# Mutating a nanobody against a type II thioesterase

The target is a thioesterase II family protein from Lachnospiraceae, and the binder is a nanobody of 123 residues.

Target sequence: MIKIIMFPYAGSMGYAYQKMISYFDKSKFTVHMIDLNGRGEHVDYDSYDTWDELISDVYAQVDEIINQNDDGYVLFGHSMGAKIVYDVYIKIKQKQNKSPMYVIFSGCKVHDTKNEYYKLIQKPQKDFEEEYINLGGIPEEVLADIDFKNYVFEIIKEDLRLLSQYKPKSKKITENVIILNGTNDDRSSISDWKHLCSKIFYRIYPGNHFFIFQHPDKVVNDICNIIEN

Starting nanobody: QVQLVESGGGLVQAGGSLRLSCAASESISNFFIMGWFRQAPGPEREFVATIRIGLRFPYYRNSVKGRFTISRDNAKNTVYLQMNNMKPEDTAVYYCAAGQGLLGKKEEDFDYWGQGTQVTVSS

In silico complex, binder last:
């Protein structure tokens, strides 16, 4: 069984990637969803003060998973989740853990400056909400309930606060890398990715920042075909 | 097979309090939502309160806001409904429910139901 370890995007509600998870063949793959403090299995834990504290907690969860048995594993992250994946990968190499078979970056550029996230969360609340909603990741039934929408946006704002502390790094990834992007989302060139990654599989899908929920079957099928080849 | 067992029902005077418990046969972390519905004498079961298990976000029927509190205890696999300042119109059979729905305001959001516990509020 191959372990698929998934890392949440900003504003996930403990149900991150549900539209994708059902498409993984359970006879071949075991999906492990990482929970951040304040959600899921960690709902009762206090929020993080810093990005580094977040990464330390997430690494501890990954370390436990990868040491359960000798099964191979894959790291997957979308958006903020991709930044978590990269920093977790760095810790895996520093601690000399078993290496992942694949590292998957979805909806992510090679470099983001912390100023982009800081600028977003400093906007007036209405402008921040409109810009974030246009990314396409928030279900309509959440938007239709004012109290739930307000709760979800407090989570998003806190996640983006932590992400604003992310520092770009230049450690090269020697393992296989899968890069997934939407056509209507800001993205890095393959040339830019080659500065960081030795072997790249690139797939592009029609859609916005949350193309993974617009084409979850095709995205999962492509991932699985690459891993099983 | 999931089983939900309600307890804590009974007779209370108007203005009094009761606490309902719903014990699940498996970890409540396996559900996205758990909640309470009630059925008075008459045709319809109505929404009372729902909590999203992986979040700290409850929903309440408007007529119980400020009087009822839904909470959870993951270690005991139990969800609670604390009912304060009770009124005769709160008299009903209270049902616990659990499911994988996103919001949990409607019966169809829930997959599993308890057998119910009677709550009677005397004037």
């Amino acid at each position: 069984m191959i372990k698929i370890i998934m890392f949440p995007y900003a504003g996930s509600m403990g149900y991150a990637y549900q539209k994708m998870i059902s498409y993984f063949d359970k006879s071949k793959f075991t999906v492990h969803m990482i929970d951040l403090n304040g959600r899921g299995e960690h709902v009762d834990y206090d929020s993080y003060d810093t990005w580094d504290e977040l990464i330390s907690d997430v690494y501890a969860q990954v370390d436990e998973i990868i040491n359960q048995n000798d099964d191979g594993y894959v790291l997957f992250g979308h958006s903020m989740g991709a930044k978590i994946v990269y920093d977790v990968y760095i810790k895996i190499k520093q601690k000399q853990n078993k290496s992942p078979m694949y590292v998957i970056f979805s909806g992510c550029k090679v470099h983001d400056t912390k100023n982009e996230y800081y600028k977003l969360i400093q906007k007036p609340q209405k402008d921040f909400e409109e810009e974030y909603i246009n990314l396409g990741g928030i279900p309509e039934e959440v938007l239709a309930d004012i109290d739930f929408k307000n709760y979800v946006f407090e989570i998003i704002k806190e996640d983006l606060r932590l992400l604003s502390q992310y520092k770009p790094k230049s450690k090269k990834i020697t393992e296989n890398v899968i890069i997934l992007n939407g056509t209507n989302d800001d993205r890095s060139s393959i040339s830019d990715w080659k500065h960081l990654c030795s072997k790249i599989f690139y797939r592009i899908y029609p859609g916005n920042h949350f193309f993974i929920f617009q084409h979850p079957d095709k995205v999962v099928n492509d991932i699985c075909n690459i891993i099983e080849n | 097979q999931v089983q939900l067992v309600e307890s804590g029902g009974g007779l209370v005077q108007a203005g009094g309090s009761l606490r309902l418990s719903c014990a699940a046969s498996e970890s409540i972390s396996n559900f996205f939502i758990m909640g309470w519905f009630r059925q008075a004498p008459g045709p319809e079961r109505e929404f009372v309160a729902t909590i999203r298990i992986g979040l700290r976000f409850p929903y309440y029927r408007n007529s119980v806001k400020g009087r009822f509190t839904i909470s959870r205890d993951n270690a005991k696999n139990t969800v609670y409904l604390q009912m304060n300042n009770m009124k005769p119109e709160d008299t009903a059979v209270y049902y616990c429910a659990a499911g994988q729905g996103l919001l949990g305001k409607k019966e169809e959001d829930f997959d599993y139901w308890g057998q119910g516990t009677q709550v009677t509020v005397s004037s």

The target's site combines loops, which carry M13, Y15, G40, V43, D44 and D145, with helices bearing Q18, E141, D147, F148 and Y151. Numbering runs sequentially along each chain, without an antibody scheme. All structures and binding effects here come from computation, not experiment.

Each step mutates the template, meaning the best design so far, and is compared with it. Mutated positions always belong to the nanobody.

## Step 1: R to F at position 52, R to K at position 56

In CDR2, R52 packs against target Y15 and F148. R56 lies against target V43 and D44, hydrogen-bonds to their backbones and forms a salt bridge with D44.

The double mutant is a better predicted binder and becomes the template. F52 touches only target F148. K56 keeps V43 and a backbone hydrogen bond to Y151, but loses the other polar links. An aromatic neighbor may suit F148 better than a charged one, although the two mutations cannot be credited separately.

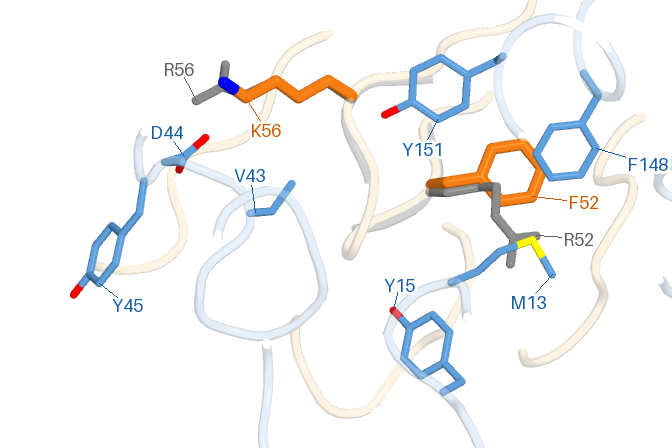
R to F at position 52 and R to K at position 56, with old side chains gray, new ones orange and target residues, including Y15, V43, D44 and F148, blue. Only one of the repeated predictions is pictured each time, with dashes for its possible hydrogen bonds; some don't hold up in repeat predictions, and the text doesn't count them.

## Step 2: S to N at position 29, F to Y at position 32

In CDR1, S29 rests against target E41, and F32 against Y15 and Q18.

The pair is predicted to be tolerated, with no clear gain, so the template stays. N29 still meets target E41, while Y32 adds contact with G14 and a hydrogen bond to Q18. That bond may only repay the cost of taking water away from its partners.

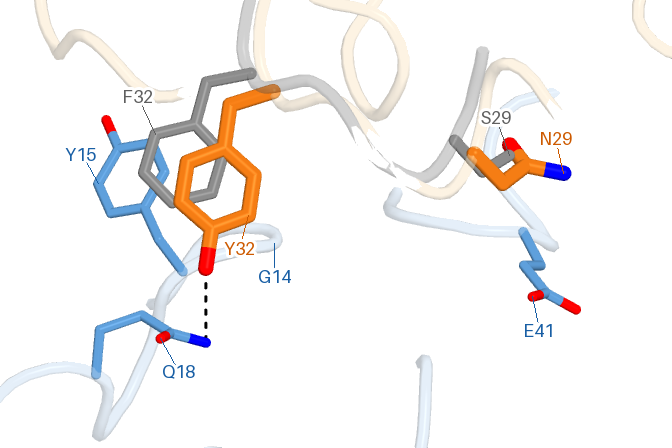
S to N at position 29 and F to Y at position 32, beside target G14, Y15, Q18 and E41.

## Step 3: F to H at position 57

F57 in CDR2 packs against target D147, F148 and Y151.

This mutation is predicted to impair binding and is dropped. H57 keeps the two aromatic partners but loses target D147, and nanobody Y59 loses D145. The smaller, more polar ring probably covers this largely aromatic patch less well.

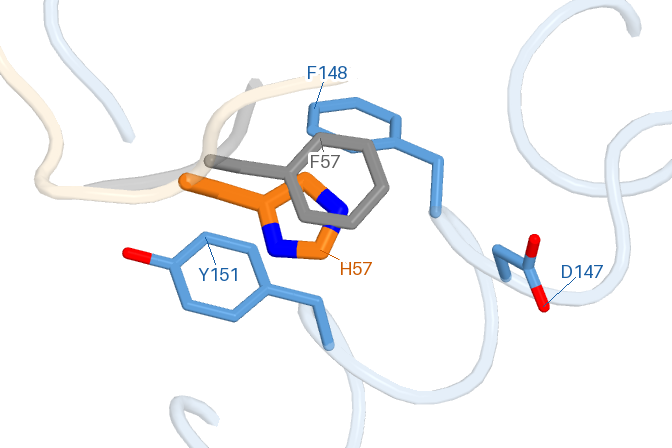
F to H at position 57, with target D147, F148 and Y151.

## Step 4: F to G at position 32, F to L at position 52, L to F at position 102

F32 contacts target Y15 and Q18, F52 contacts F148, and L102 in CDR3 contacts P139 and E141.

The combination is computed to be unfavorable and is set aside. G32 only grazes target Y15, while L52 retains F148. F102 trades target E141 for M13, Y15 and V142, and nanobody K56 gains a salt bridge to D44. Removing the rings at 32 and 52 may cost more than these additions return.

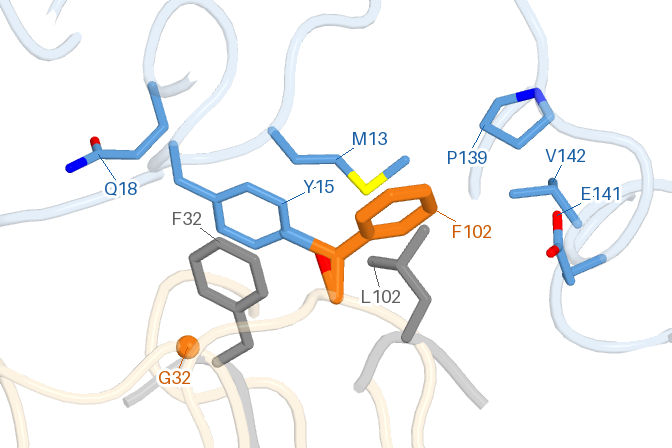
F to G at position 32 and L to F at position 102, with target M13, Y15, Q18 and P139.

## Step 5: G to F at position 54, K to A at position 56, L to H at position 102

G54 in CDR2 forms a backbone-to-backbone hydrogen bond with target G40. K56 touches target V43 and bonds to Y151, and L102 meets P139 and E141.

The result is a poorer predicted binder, and the template stands. F54 keeps its bond and spreads over target M13, G14, R39 and G40, but A56 loses the bond to Y151 and H102 loses P139. Those losses, or strain from replacing glycine, could outweigh the added packing.

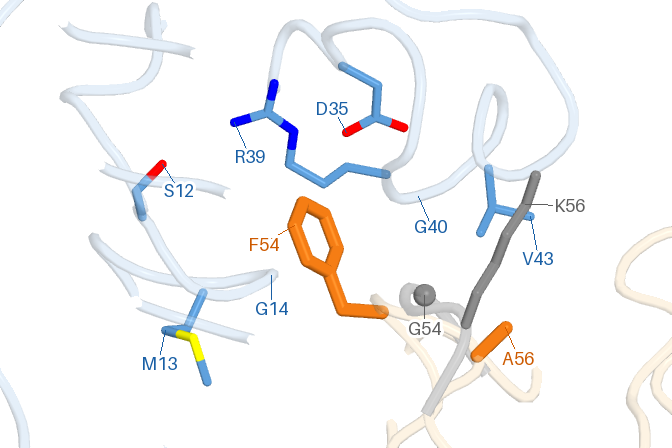
G to F at position 54 and K to A at position 56, near target M13, R39, G40 and V43.

## Step 6: F to P at position 32, F to M at position 57, L to I at position 103

F32 lies on target Y15 and Q18, and F57 on D147, F148 and Y151. In this template, L103 of CDR3 only brushes target E141 and D145.

These mutations are predicted to be severely damaging and are discarded. P32 has no stable contact, although M57 keeps its partners and I103 packs against target E141, V142 and F148. The loss of two aromatic rings is a plausible cause, and proline may also distort CDR1.

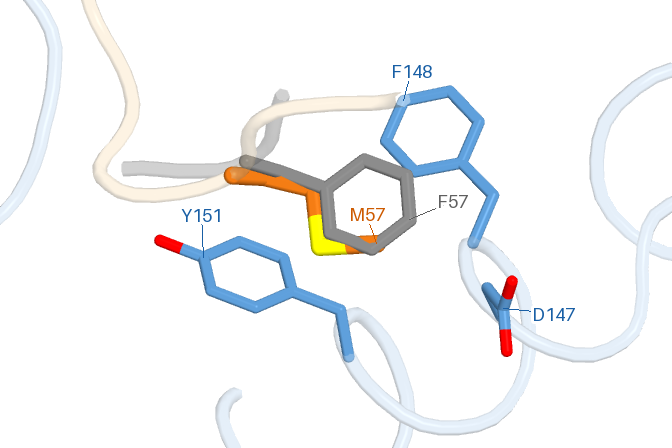
F to M at position 57, with target D147, F148 and Y151.

## Step 7: L to G at position 103

L103 makes only glancing contact with the acidic target residues E141 and D145.

Removing its side chain is predicted to improve binding, and G103 joins the template. The glycine just skims target E141, so new contacts do not explain the gain. Leucine may be a poor neighbor for carboxylates, or glycine may let CDR3 settle more comfortably.

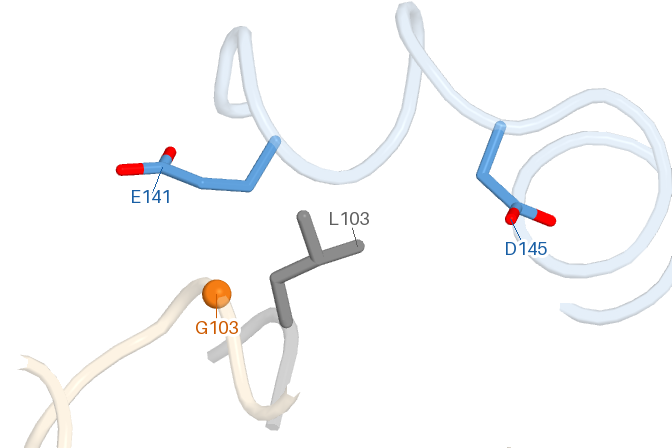
L to G at position 103, beside target E141 and D145.

## Step 8: L to Y at position 55, F to L at position 57

L55 in CDR2 sits against target M13, F148 and Y151, while F57 shares F148 and Y151 and also touches D147.

This variant is a much poorer predicted binder and is not kept. Y55 hydrogen-bonds to the backbone of target G11, S12 and M13 and adds packing on R39 and I155, whereas L57 loses D147. Losing the ring at 57 may dominate, or tyrosine may crowd position 55.

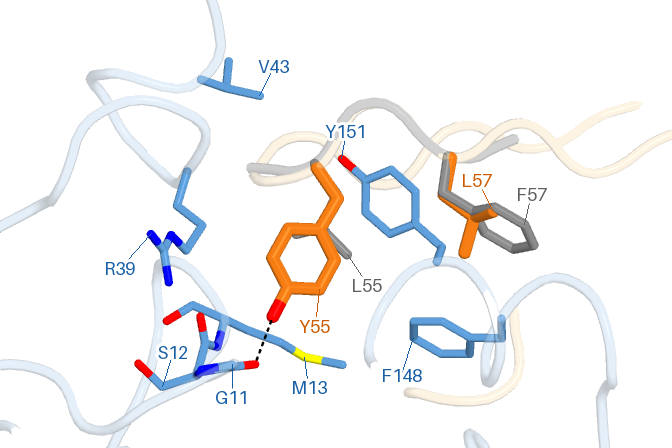
L to Y at position 55 and F to L at position 57, with target G11, S12, M13, F148 and Y151.

## Step 9: F to W at position 32, L to M at position 55, P to T at position 58

In the current template F32 packs only on target Y15, and L55 on M13, F148 and Y151. P58 in CDR2 has no lasting target contact.

The set is predicted to be advantageous, and all three mutations carry forward. W32 covers target G14, Y15 and Q18, M55 adds Y15 to leucine's partners, and T58 still makes no stable contact. A broad ring and a flexible nonpolar chain probably enclose Y15 more fully, though an effect of T58 on loop shape is also possible.

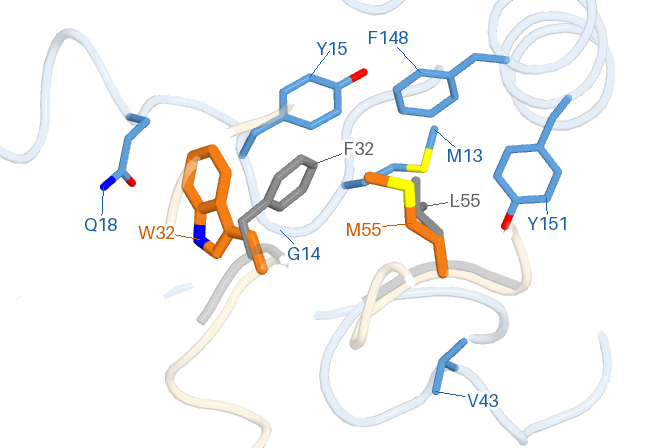
F to W at position 32 and L to M at position 55, with target M13, Y15, Q18, F148 and Y151.

## Step 10: S to N at position 29, W to Y at position 32, K to F at position 56

S29 lightly touches target E41, W32 covers G14, Y15 and Q18, and K56 meets V43 and Y151.

Together these are computed to be unfavorable, leaving the template unchanged. N29 packs on target E41, Y32 adds a hydrogen bond to Q18, and F56 keeps lysine's partners. The contacts offer no clear explanation, but a smaller ring at 32 or the loss of positive charge near target D44 might matter.

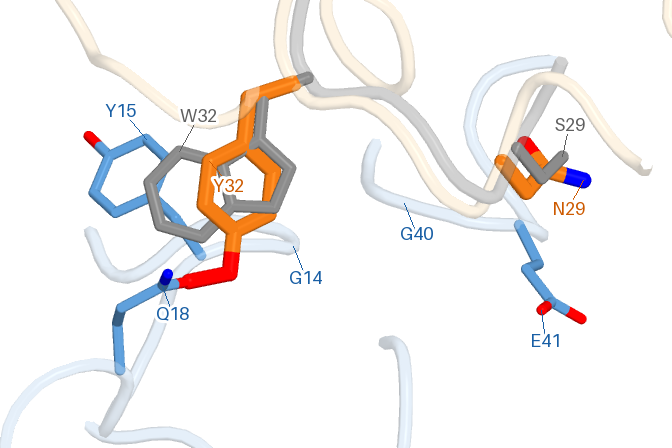
S to N at position 29 and W to Y at position 32, near target Y15, Q18 and E41.

## Step 11: F to V at position 52, F to A at position 57, L to M at position 102

F52 and F57 both press on target F148, with F57 also reaching D147 and Y151. L102 now contacts target Y15, P139 and E141.

The mutations are predicted to impair binding greatly and are abandoned. The nanobody cannot be placed on the target with confidence, so its new contacts are unknown. Stripping both rings from around target F148 plausibly removes an anchor.

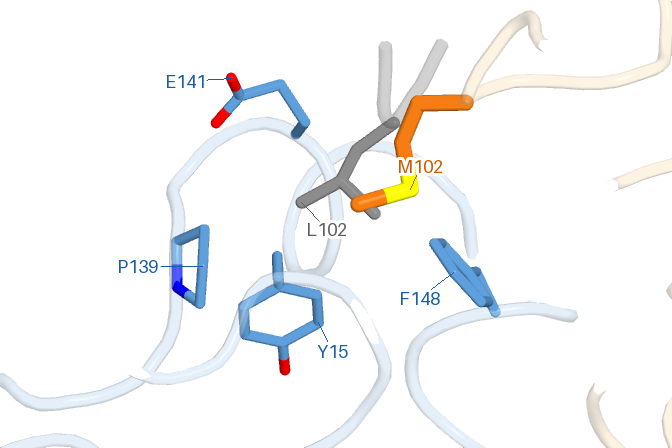
L to M at position 102, with target Y15, P139, E141 and F148.

## Step 12: F to L at position 52, K to R at position 56, L to I at position 102

F52 touches target F148, K56 meets V43 and Y151, and L102 lies against Y15, P139 and E141.

The outcome is a far poorer predicted binder, so the template holds. L52 still touches target F148, and R56 regains backbone hydrogen bonds to V43 and D44 but no salt bridge. I102 loses target P139. Poorer nonpolar fit at 52 or 102 may contribute, although these modest contact changes hardly explain so large a decline.

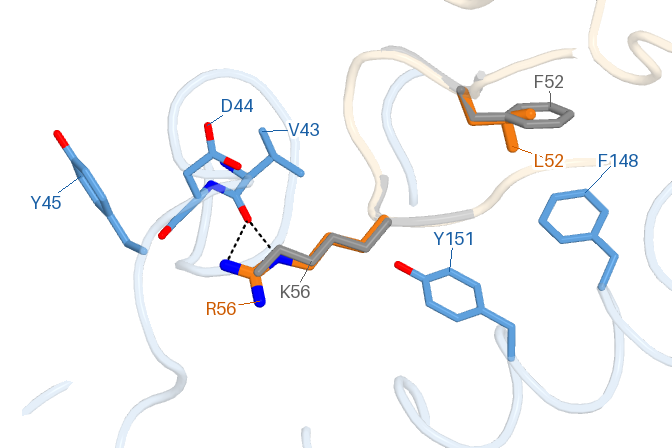
F to L at position 52 and K to R at position 56, with target V43, D44, F148 and Y151.

## Step 13: F to M at position 57

F57 rests on target D147, F148 and Y151.

On its own, this mutation is predicted to be highly damaging, and it is rejected. M57 loses target D147. Elsewhere, nanobody W32 exchanges target Q18 for M13, M55 loses Y15, and Y59 gains a hydrogen bond to D145, suggesting that the whole binder shifts. Since methionine keeps D147 in step 6, the flat, rigid phenyl ring probably matters more than that one contact.

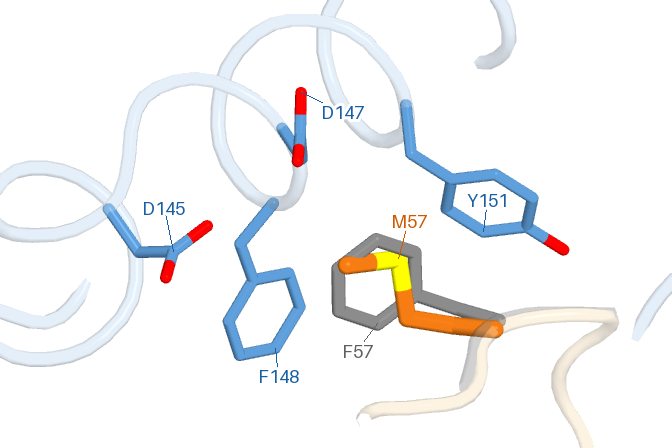
F to M at position 57, beside target D145, D147, F148 and Y151.

## Step 14: I to F at position 53, G to H at position 54, Y to F at position 59

In CDR2, I53 grazes target V43, G54 bonds to G40, and Y59 packs on D145.

This trio is computed to be unfavorable and is not adopted. F53 remains marginal, H54 keeps the bond and packs on target G40, and F59 adds F148. Nanobody K65 gains a salt bridge to target D147, but W32 loses Q18 and M55 loses Y15. Added bulk in CDR2 may disturb how the binder sits.

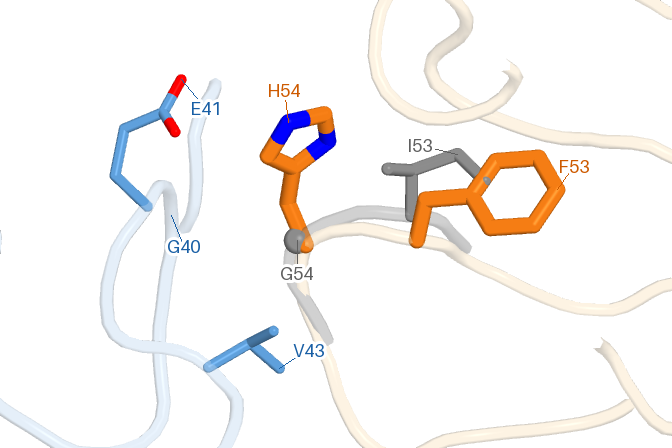
I to F at position 53 and G to H at position 54, near target G40, E41 and V43.

## Step 15: S to A at position 29, G to V at position 54

S29 brushes target E41, and G54 forms its backbone bond with G40.

The pair is predicted to impair binding, and the template is retained. A29 has no stable contact, while V54 keeps the bond and packs on target G40. As with phenylalanine and histidine, the cost may lie in a backbone shape that suits glycine, though position 54 is never mutated alone.

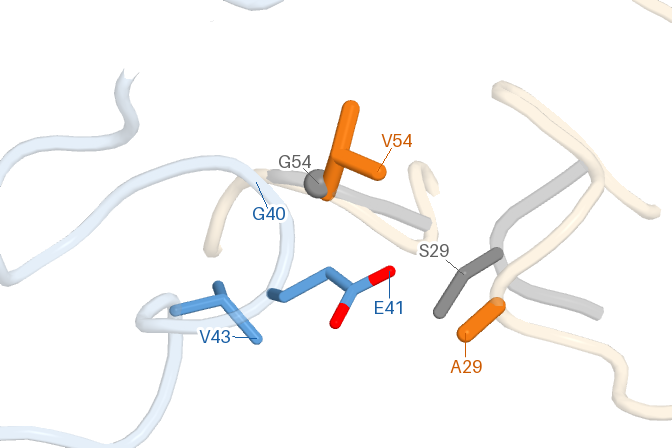
S to A at position 29 and G to V at position 54, with target G40, E41 and V43.

## The final design

The best design is the template from step 9, which carries W32, F52, M55, K56, T58 and G103. It is a far better predicted binder than the starting nanobody, and its interface is modelled with confidence.

Final sequence: QVQLVESGGGLVQAGGSLRLSCAASESISNFWIMGWFRQAPGPEREFVATIFIGMKFTYYRNSVKGRFTISRDNAKNTVYLQMNNMKPEDTAVYYCAAGQGLGGKKEEDFDYWGQGTQVTVSS

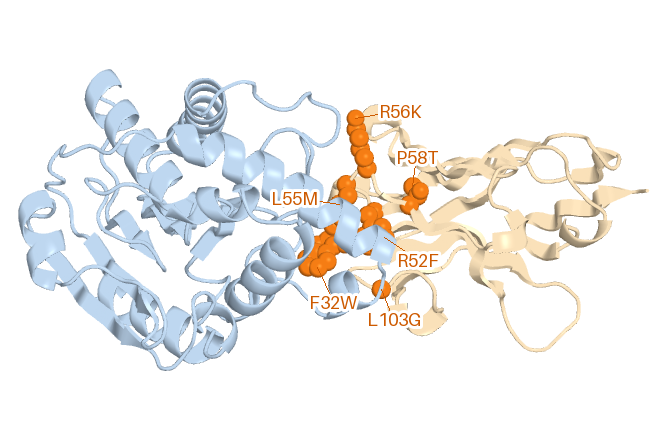
The final complex, with the target pale blue, the nanobody pale orange and side chains that differ from the start as orange spheres.

## What this target wants from a binder

The predictions favor nonpolar, largely aromatic cover for target Y15, F148 and Y151. The firmest case is phenylalanine at nanobody position 57, where histidine and methionine each lower predicted binding on their own. With support only from combined mutations, they also favor phenylalanine at 52 against target F148, tryptophan at 32 over Y15 and Q18, flexible methionine at 55 among M13 and the aromatics, and leucine at 102 beside P139.

Around this core, the favored design has glycine at 54, bonded to target G40, and lysine at 56 against V43. Nanobody R72 and K105 form salt bridges with target D44 and D145, although neither is tested by mutation. At 103, near target E141, glycine is preferred to leucine.

The predictions argue against removing the rings at 32, 52 and 57, and more tentatively against adding a side chain at 54. Extra hydrogen bonds or salt bridges are no guarantee of better predicted binding, especially when they come at the expense of the aromatic packing.